Interviewer: The target is the aspartate carbamoyltransferase regulatory chain from Methanococcoides burtonii: MSSDDQHIREIRVHPIENGTVIDHINAGQALNVLKILNIPTSSSRVVSVLINAPSVHGRKDVVKIEGRELNVEEVDKIALIAPNATINIIRDFEVSDKDIVHIHSQIEGVVRCINPNCISNSNEPVTSKFAVSSNGQRTILRCSYCERIISDDIGEHLL

The starting minibinder is: GFYLAEFFVDKTDDKDYYVLVFKKKVGDFPVIVINIIDKDLDKPGEEDKIMTPPDDDDIKIIQ

The predicted pose of the binder on its target:
């Protein structure tokens, strides 16, 4: 099986037989991706994180998960903090599927509102709800109930 | 190339994980590789394989 090492200067993540590679994560976000995936408490065999790697678009992070394919809920959460990421499903040492993450315009039950007085943080069974937007360089969440904004620390507020 | 900067055991939900941190200076910015390995998947005597730093050629970015 041949390796394609003719591409310029990008550092390559070690190949895996089966699993998931989350590539093109904006540098600095990989640890938030681990939090979303509840690593290390997942039942993955080996997880490898490449931090601050050179890329054609500057710097990136990469997460490689042996023996685990991500579900839709996990992909949706990753899209909030790594909107430019690609999800590569690896089977038999080959990319079987390649998905570019898709950011929904509205999310429910994914993020806790930072306003302690928000109805979604009360004793009432009200699911959190946010409108999702971008200002070109980052994801912005606006609570649909109290209109509080979350932008720079989304990973800290994931449910 | 890469050198082992940290090695420790992380305990979460009553499971133990090996955490290995490898670093390499590339220009002004470090590149860091963190391997998180479920301790229950490794047999005694395999610690030497876990401690081996990644080779520069072993790191391949999927395109």

Designer: All the structures and binding effects we discuss are computed, not measured.

Interviewer: What does the binder mutation D58L do?

Designer: D58, in the binder's second helix, shares a backbone hydrogen bond with target H14. Predicted affinity is about the same with leucine, so the start remains our working design, the best so far. L58 only grazes target L50, and binder D13 leaves target T41. The lost contacts seem dispensable.

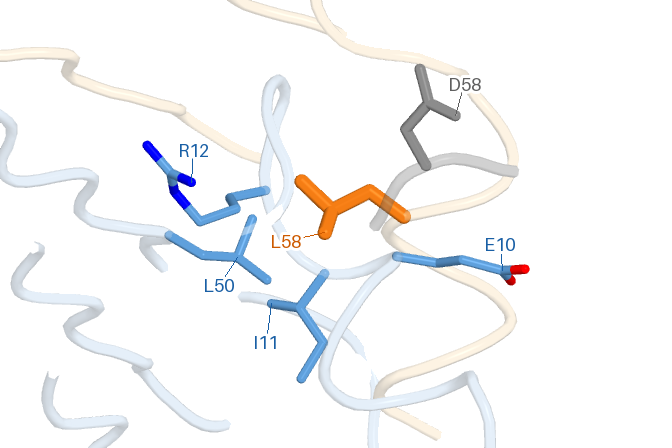
D58L near target E10, I11, R12 and L50, with the old side chain gray, the new one orange and target residues blue. Here and below, any dashes link polar atoms that lie close in one sampled model; a bond that most other predictions lack is treated as absent in the text.

Interviewer: And I59V, next door?

Designer: I59 lies against target I11, R12, V13 and L50 and bonds to the R12 backbone. Predicted affinity hardly moves, and isoleucine stays. The smaller valine keeps only the contact with L50, which binder I62 now also touches, perhaps compensating.

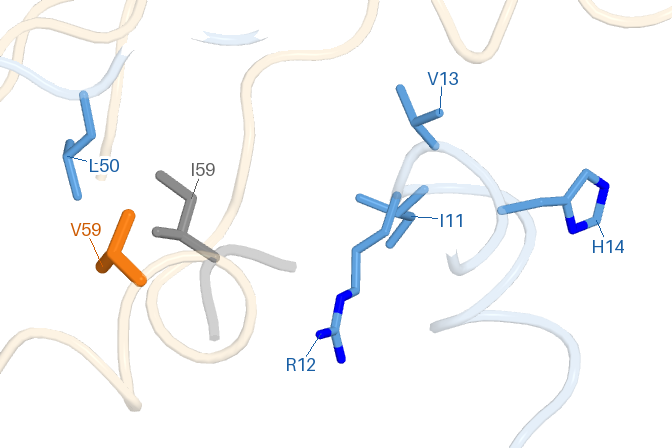
I59V among target I11, R12, V13, H14 and L50.

Interviewer: What about K60Q?

Designer: Binder K60 pairs its backbone with target R12 and V13 and rests against R12. The mutant has similar predicted affinity and is not kept. The binder shifts, leaving glutamine without a lasting contact, which suggests this helix need not sit in one exact way.

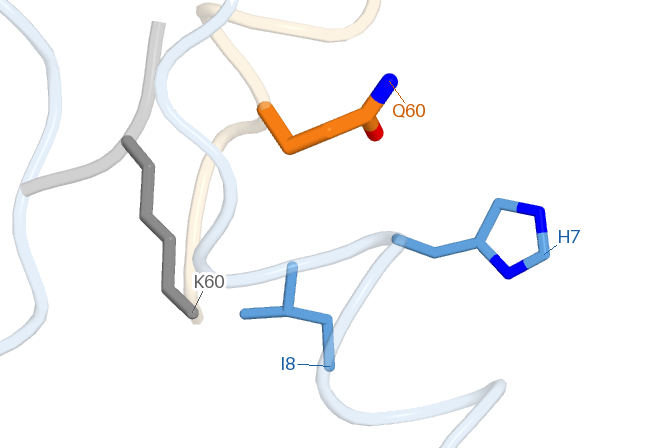
K60Q with target H7 and I8.

Interviewer: How does Q63L fare, at the binder's C-terminus?

Designer: Q63 just brushes target K98. Leucine leaves predicted affinity essentially unchanged, so glutamine stays. L63 hydrogen-bonds to K98, and binder Y17 replaces D13 against target T41. The new bond uses the binder's backbone, so the hydrophobic side chain may add little.

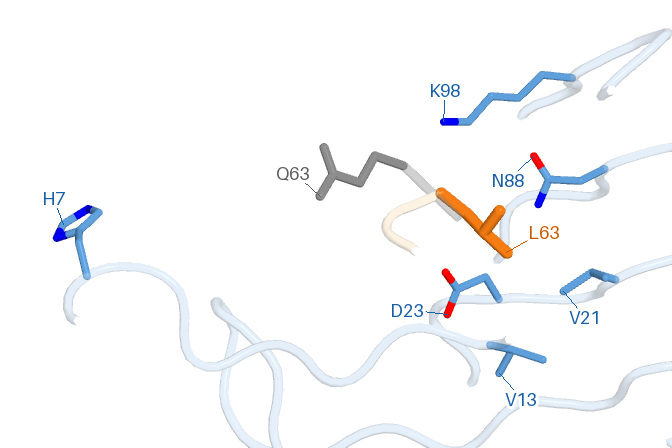
Q63L near target V21, D23, N88 and K98.

Interviewer: What happens with I36K?

Designer: I36 is in the binder's third strand, paired backbone to backbone with target V47. Predicted affinity is lower, and the mutation is dropped. No reliable bound arrangement emerges. The neighboring target residues are hydrophobic, so burying a charge there is probably costly.

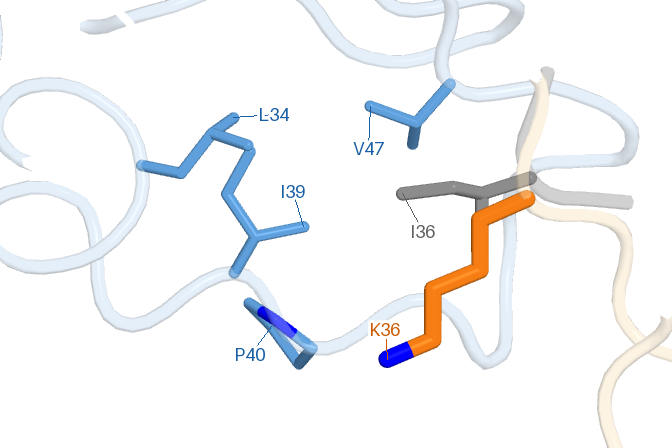
I36K beside target L34, I39, P40 and V47.

Interviewer: And the double mutant I34T/I59V?

Designer: I34 pairs with the backbone of target V49 and leans on I51, while I59 touches target I11 through V13 and L50. Together the mutations lower predicted affinity, and neither is kept. The binder cannot be placed with confidence. Since I59V alone changes little, I34T is the likelier cause, perhaps because small, polar threonine covers target I51 poorly.

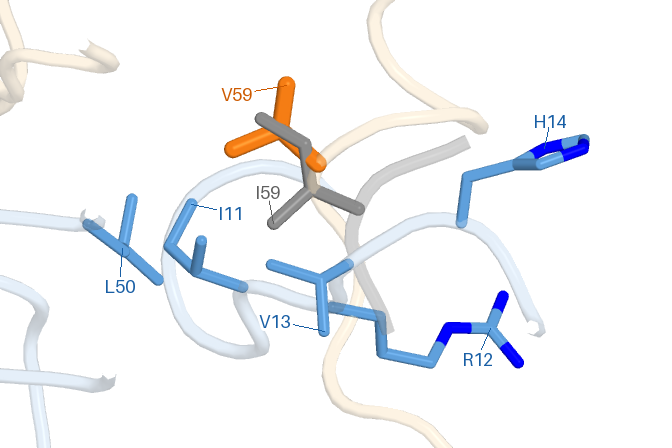
I59V from the double mutant, with target I11 through H14 and L50.

Interviewer: What about D58L/I61L?

Designer: D58 has its backbone bond to target H14, and I61, in the binder's tail, touches target E10, I11, R12 and K60. Predicted affinity holds about level, so the working design stands. The binder moves, with L58 grazing target R12 and L61 grazing R9 and E10. Again, the original contacts here look expendable.

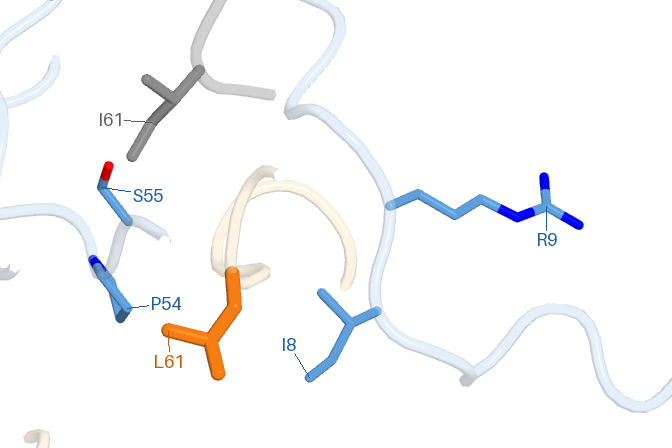
I61L near target I8, R9, P54 and S55.

Interviewer: What does Q63N do?

Designer: It shortens the glutamine that brushes target K98 by one carbon. Predicted affinity is higher, and this becomes the working design. The binder resettles, with N63 against target P15, I16 and I90, hydrogen-bonding to the backbones of I16 and F93. The shorter amide plausibly fits those backbone groups, which a leucine side chain cannot bond to. Binder F29, K43 and I50 also gain contacts while D13 and I34 lose packing, so the benefit may not be purely local.

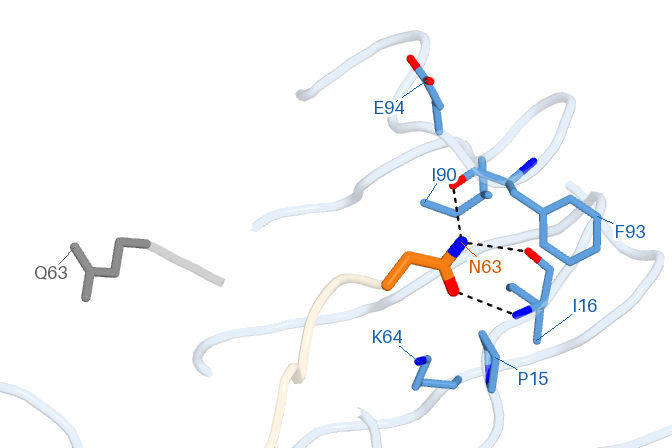
Q63N among target P15, I16, I90 and F93.

Interviewer: How about reversing a charge with D38R?

Designer: D38, at the end of the third strand, lies against target R45 and pairs with its backbone. There is no appreciable change in predicted affinity, and aspartate stays. Arginine keeps both contacts and adds a bond to the target S42 backbone, amid gains and losses elsewhere. Charge seems to matter little here.

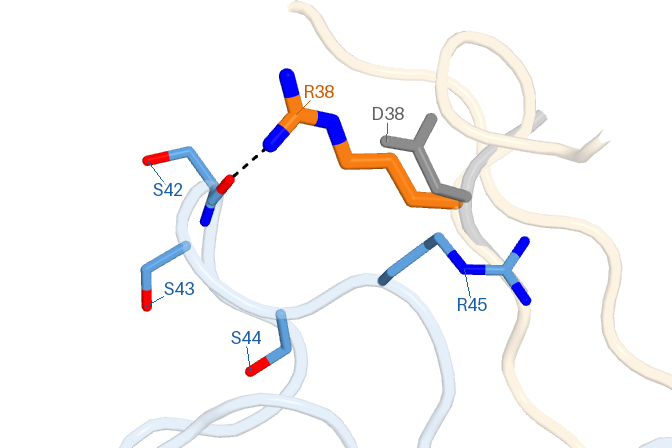
D38R beside target S42 through R45.

Interviewer: And L41D/D55R?

Designer: Both sit in binder loops, L41 against target R45 and D55 just reaching target R12. This pair gives lower predicted affinity and is set aside. In a shifted complex, D41 only skims target S44 and R45, and R55 skims R9. Lost leucine packing could be responsible, as could a positive charge near the target's arginines.

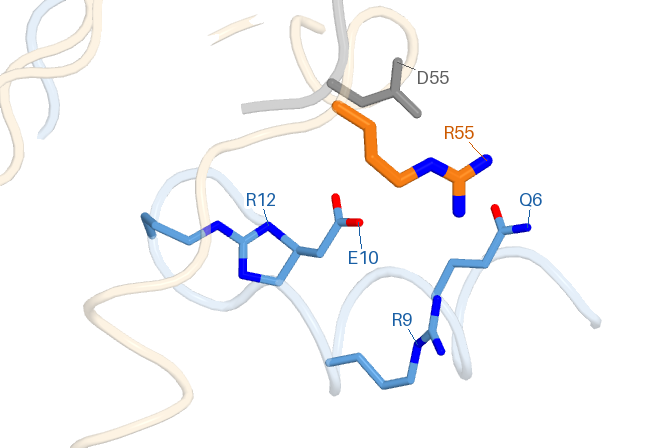
D55R near target Q6, R9, E10 and R12.

Interviewer: What comes of N35L?

Designer: N35, midway along the third strand, hydrogen-bonds to target S48. Predicted affinity is far lower, so asparagine stays. The mutant has no dependable placement on the target. Leucine is similar in size but its side chain cannot hydrogen-bond, suggesting that this polar contact helps hold the strands in register.

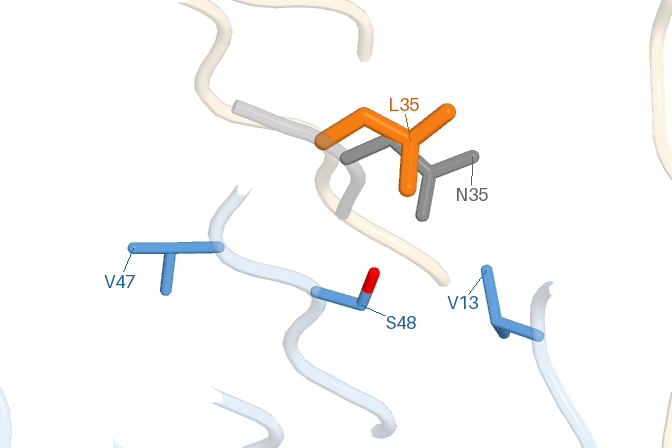
N35L with target V13, V47 and S48.

Interviewer: What about D38P?

Designer: D38 still has its packing and backbone bond with target R45. With proline, predicted affinity is higher, and D38P joins the working design. Lacking a backbone NH, P38 gives up that bond but nestles against target S44, R45 and V46. Among other changes, binder Y17 gains bonds to the target P40 and S43 backbones. The ring may fix the strand's end in a suitable shape, as neither aspartate nor arginine would.

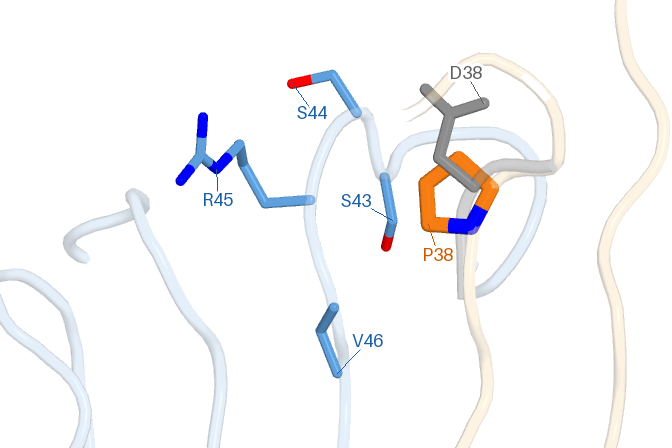
D38P beside target S43 through V46.

Interviewer: And L41S/N63Q?

Designer: In the current model, L41 rests on target V46, and N63 only lightly touches target D23 and K98. Predicted affinity comes out lower, so both are retained. The binder shifts, S41 grazes target S44 and R45, and Q63 finds no stable partner. Undoing Q63N is a plausible cause, but losing the leucine may contribute too.

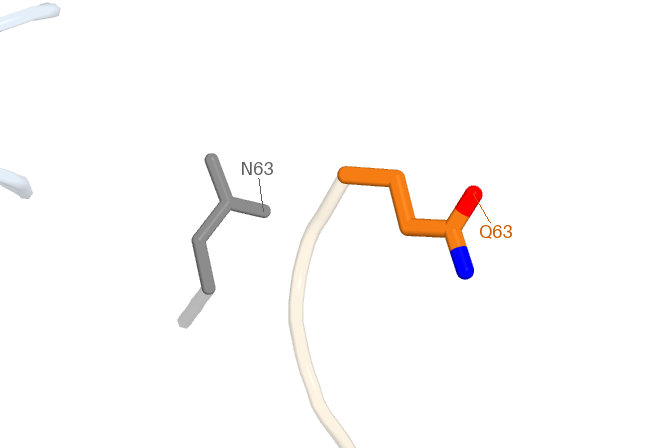
N63Q, with no target residue close enough to draw.

Interviewer: How does K43H/P54E do?

Designer: Both are binder loop residues. K43 sits near the like charge of target R45, and P54 brushes target I11 through V13. Predicted affinity is much the same, and the pair is not adopted. H43 lies against R45 and E54 grazes target R9, while binder L41 loses target V46. Any relief of repulsion may be small or offset.

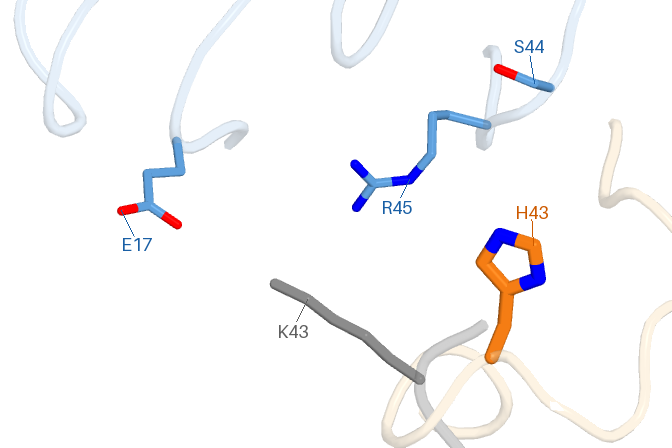
K43H near target E17, S44 and R45.

Interviewer: What about I36V/I59Q?

Designer: I36 pairs with target V47, and I59 now only skims target L50. The result is lower predicted affinity, so both isoleucines stay. V36 preserves the backbone bond, and Q59 brushes target I11. Reduced hydrophobic bulk at either site could matter, but the contacts do not settle which.

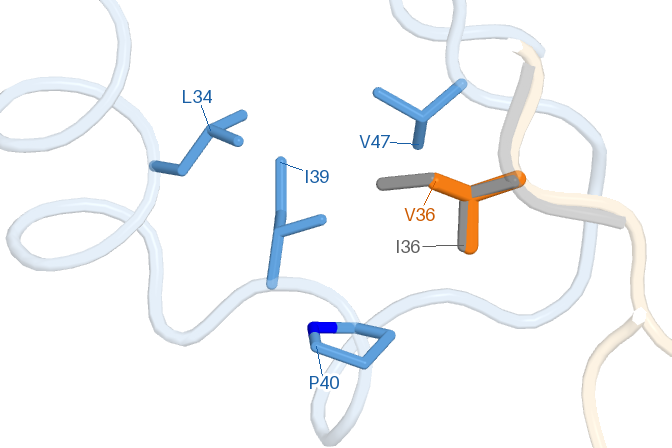
I36V beside target L34, I39, P40 and V47.

Interviewer: And I50K/I61L?

Designer: I50, in the binder's first helix, touches target V46, while I61 now has no lasting contact. Predicted affinity stays roughly where it is, as does the working design. K50 keeps the V46 contact and forms a salt bridge with target E66, and L61 meets target R12. Binder L41 loses V46, though, and a surface salt bridge may gain little over contact with water.

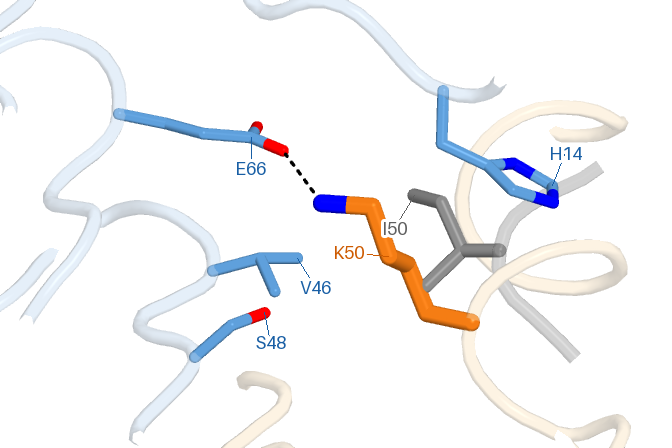
I50K among target H14, V46, S48 and E66.

Interviewer: What does K49M do?

Designer: K49, in the same helix, lies against target I11. Methionine lowers predicted affinity and is left out. It only grazes target H14, and binder L41 comes off target V46. That L41 contact also disappears in neutral mutants, so losing lysine's packing or charge is the likelier explanation.

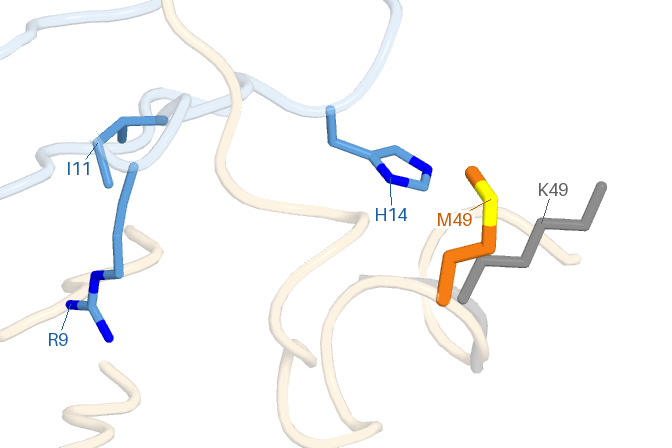
K49M near target R9, I11 and H14.

Interviewer: How about I61N?

Designer: I61 has no steady partner on the target. Predicted affinity is higher with asparagine, which is carried forward. N61 has no steady partner either, but the binder shifts: its Y17 bonds to the target T41 backbone, and its K43 moves away from target R45. A polar residue may suit this tail position, though the effect appears indirect.

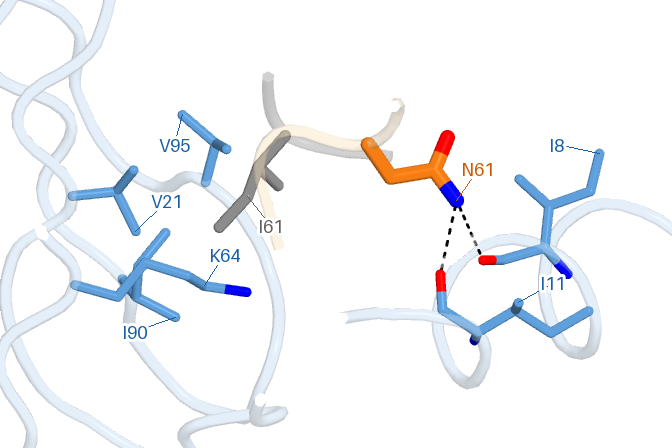
I61N with target I8, I11, V21, K64, I90 and V95.

Interviewer: And G27D/D42V?

Designer: Both are in binder loops, without persistent target contacts. The mutant has higher predicted affinity and becomes the working design. Neither new residue engages the target steadily, although binder Y17 gains packing against target T41 and S43. The contacts do not explain how, and neither mutation can take the credit alone.

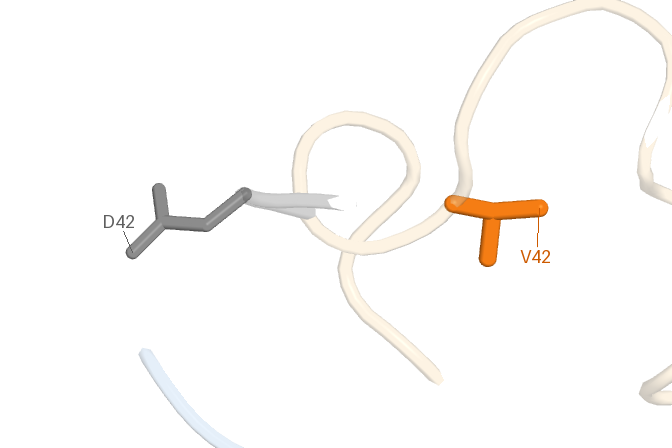
D42V, with no target residue close enough to draw.

Interviewer: Which design ranks best overall?

Designer: The one carrying G27D/D38P/D42V/I61N/Q63N, with a confidently modelled interface and far higher predicted affinity than the start: GFYLAEFFVDKTDDKDYYVLVFKKKVDDFPVIVINIIPKDLVKPGEEDKIMTPPDDDDIKNIN

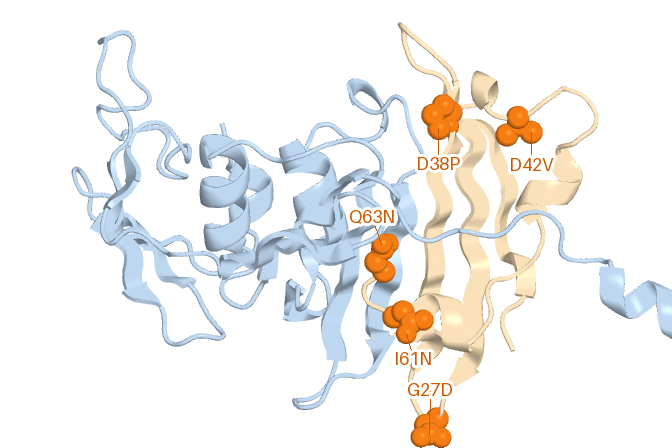
The final complex, with the target pale blue, the binder pale orange and side chains that differ from the start as orange spheres.

Interviewer: So what does this target want from a binder?

Designer: The predictions favor a strand laid alongside its own, with binder I32, I34 and I36 bonded to the backbones of target I51, V49 and V47. They favor bulky hydrophobic side chains at 34 and 36, with asparagine at 35 to bond to target S48. At the strand's end, I37 covers target V46, and proline suits position 38 against target S44 and R45.

Around that core, binder Y17 holds target P40, T41 and S43, while a short amide at 63 reaches the backbones of target I16 and F93. Binder I59 and I62 add packing. D55 and D58 form salt bridges with target R12 in the final model, though position 58 tolerates leucine in the starting design. Asparagine at 61 and the G27D/D42V pair are favored without steady contacts of their own.

The predictions argue most strongly against leucine at 35, and also against lysine at 36, methionine at 49 and probably threonine at 34. Mutants that make L41 polar also fare worse, though always alongside another mutation. Extra contacts alone, such as those from R38 or K50, do not ensure higher predicted affinity.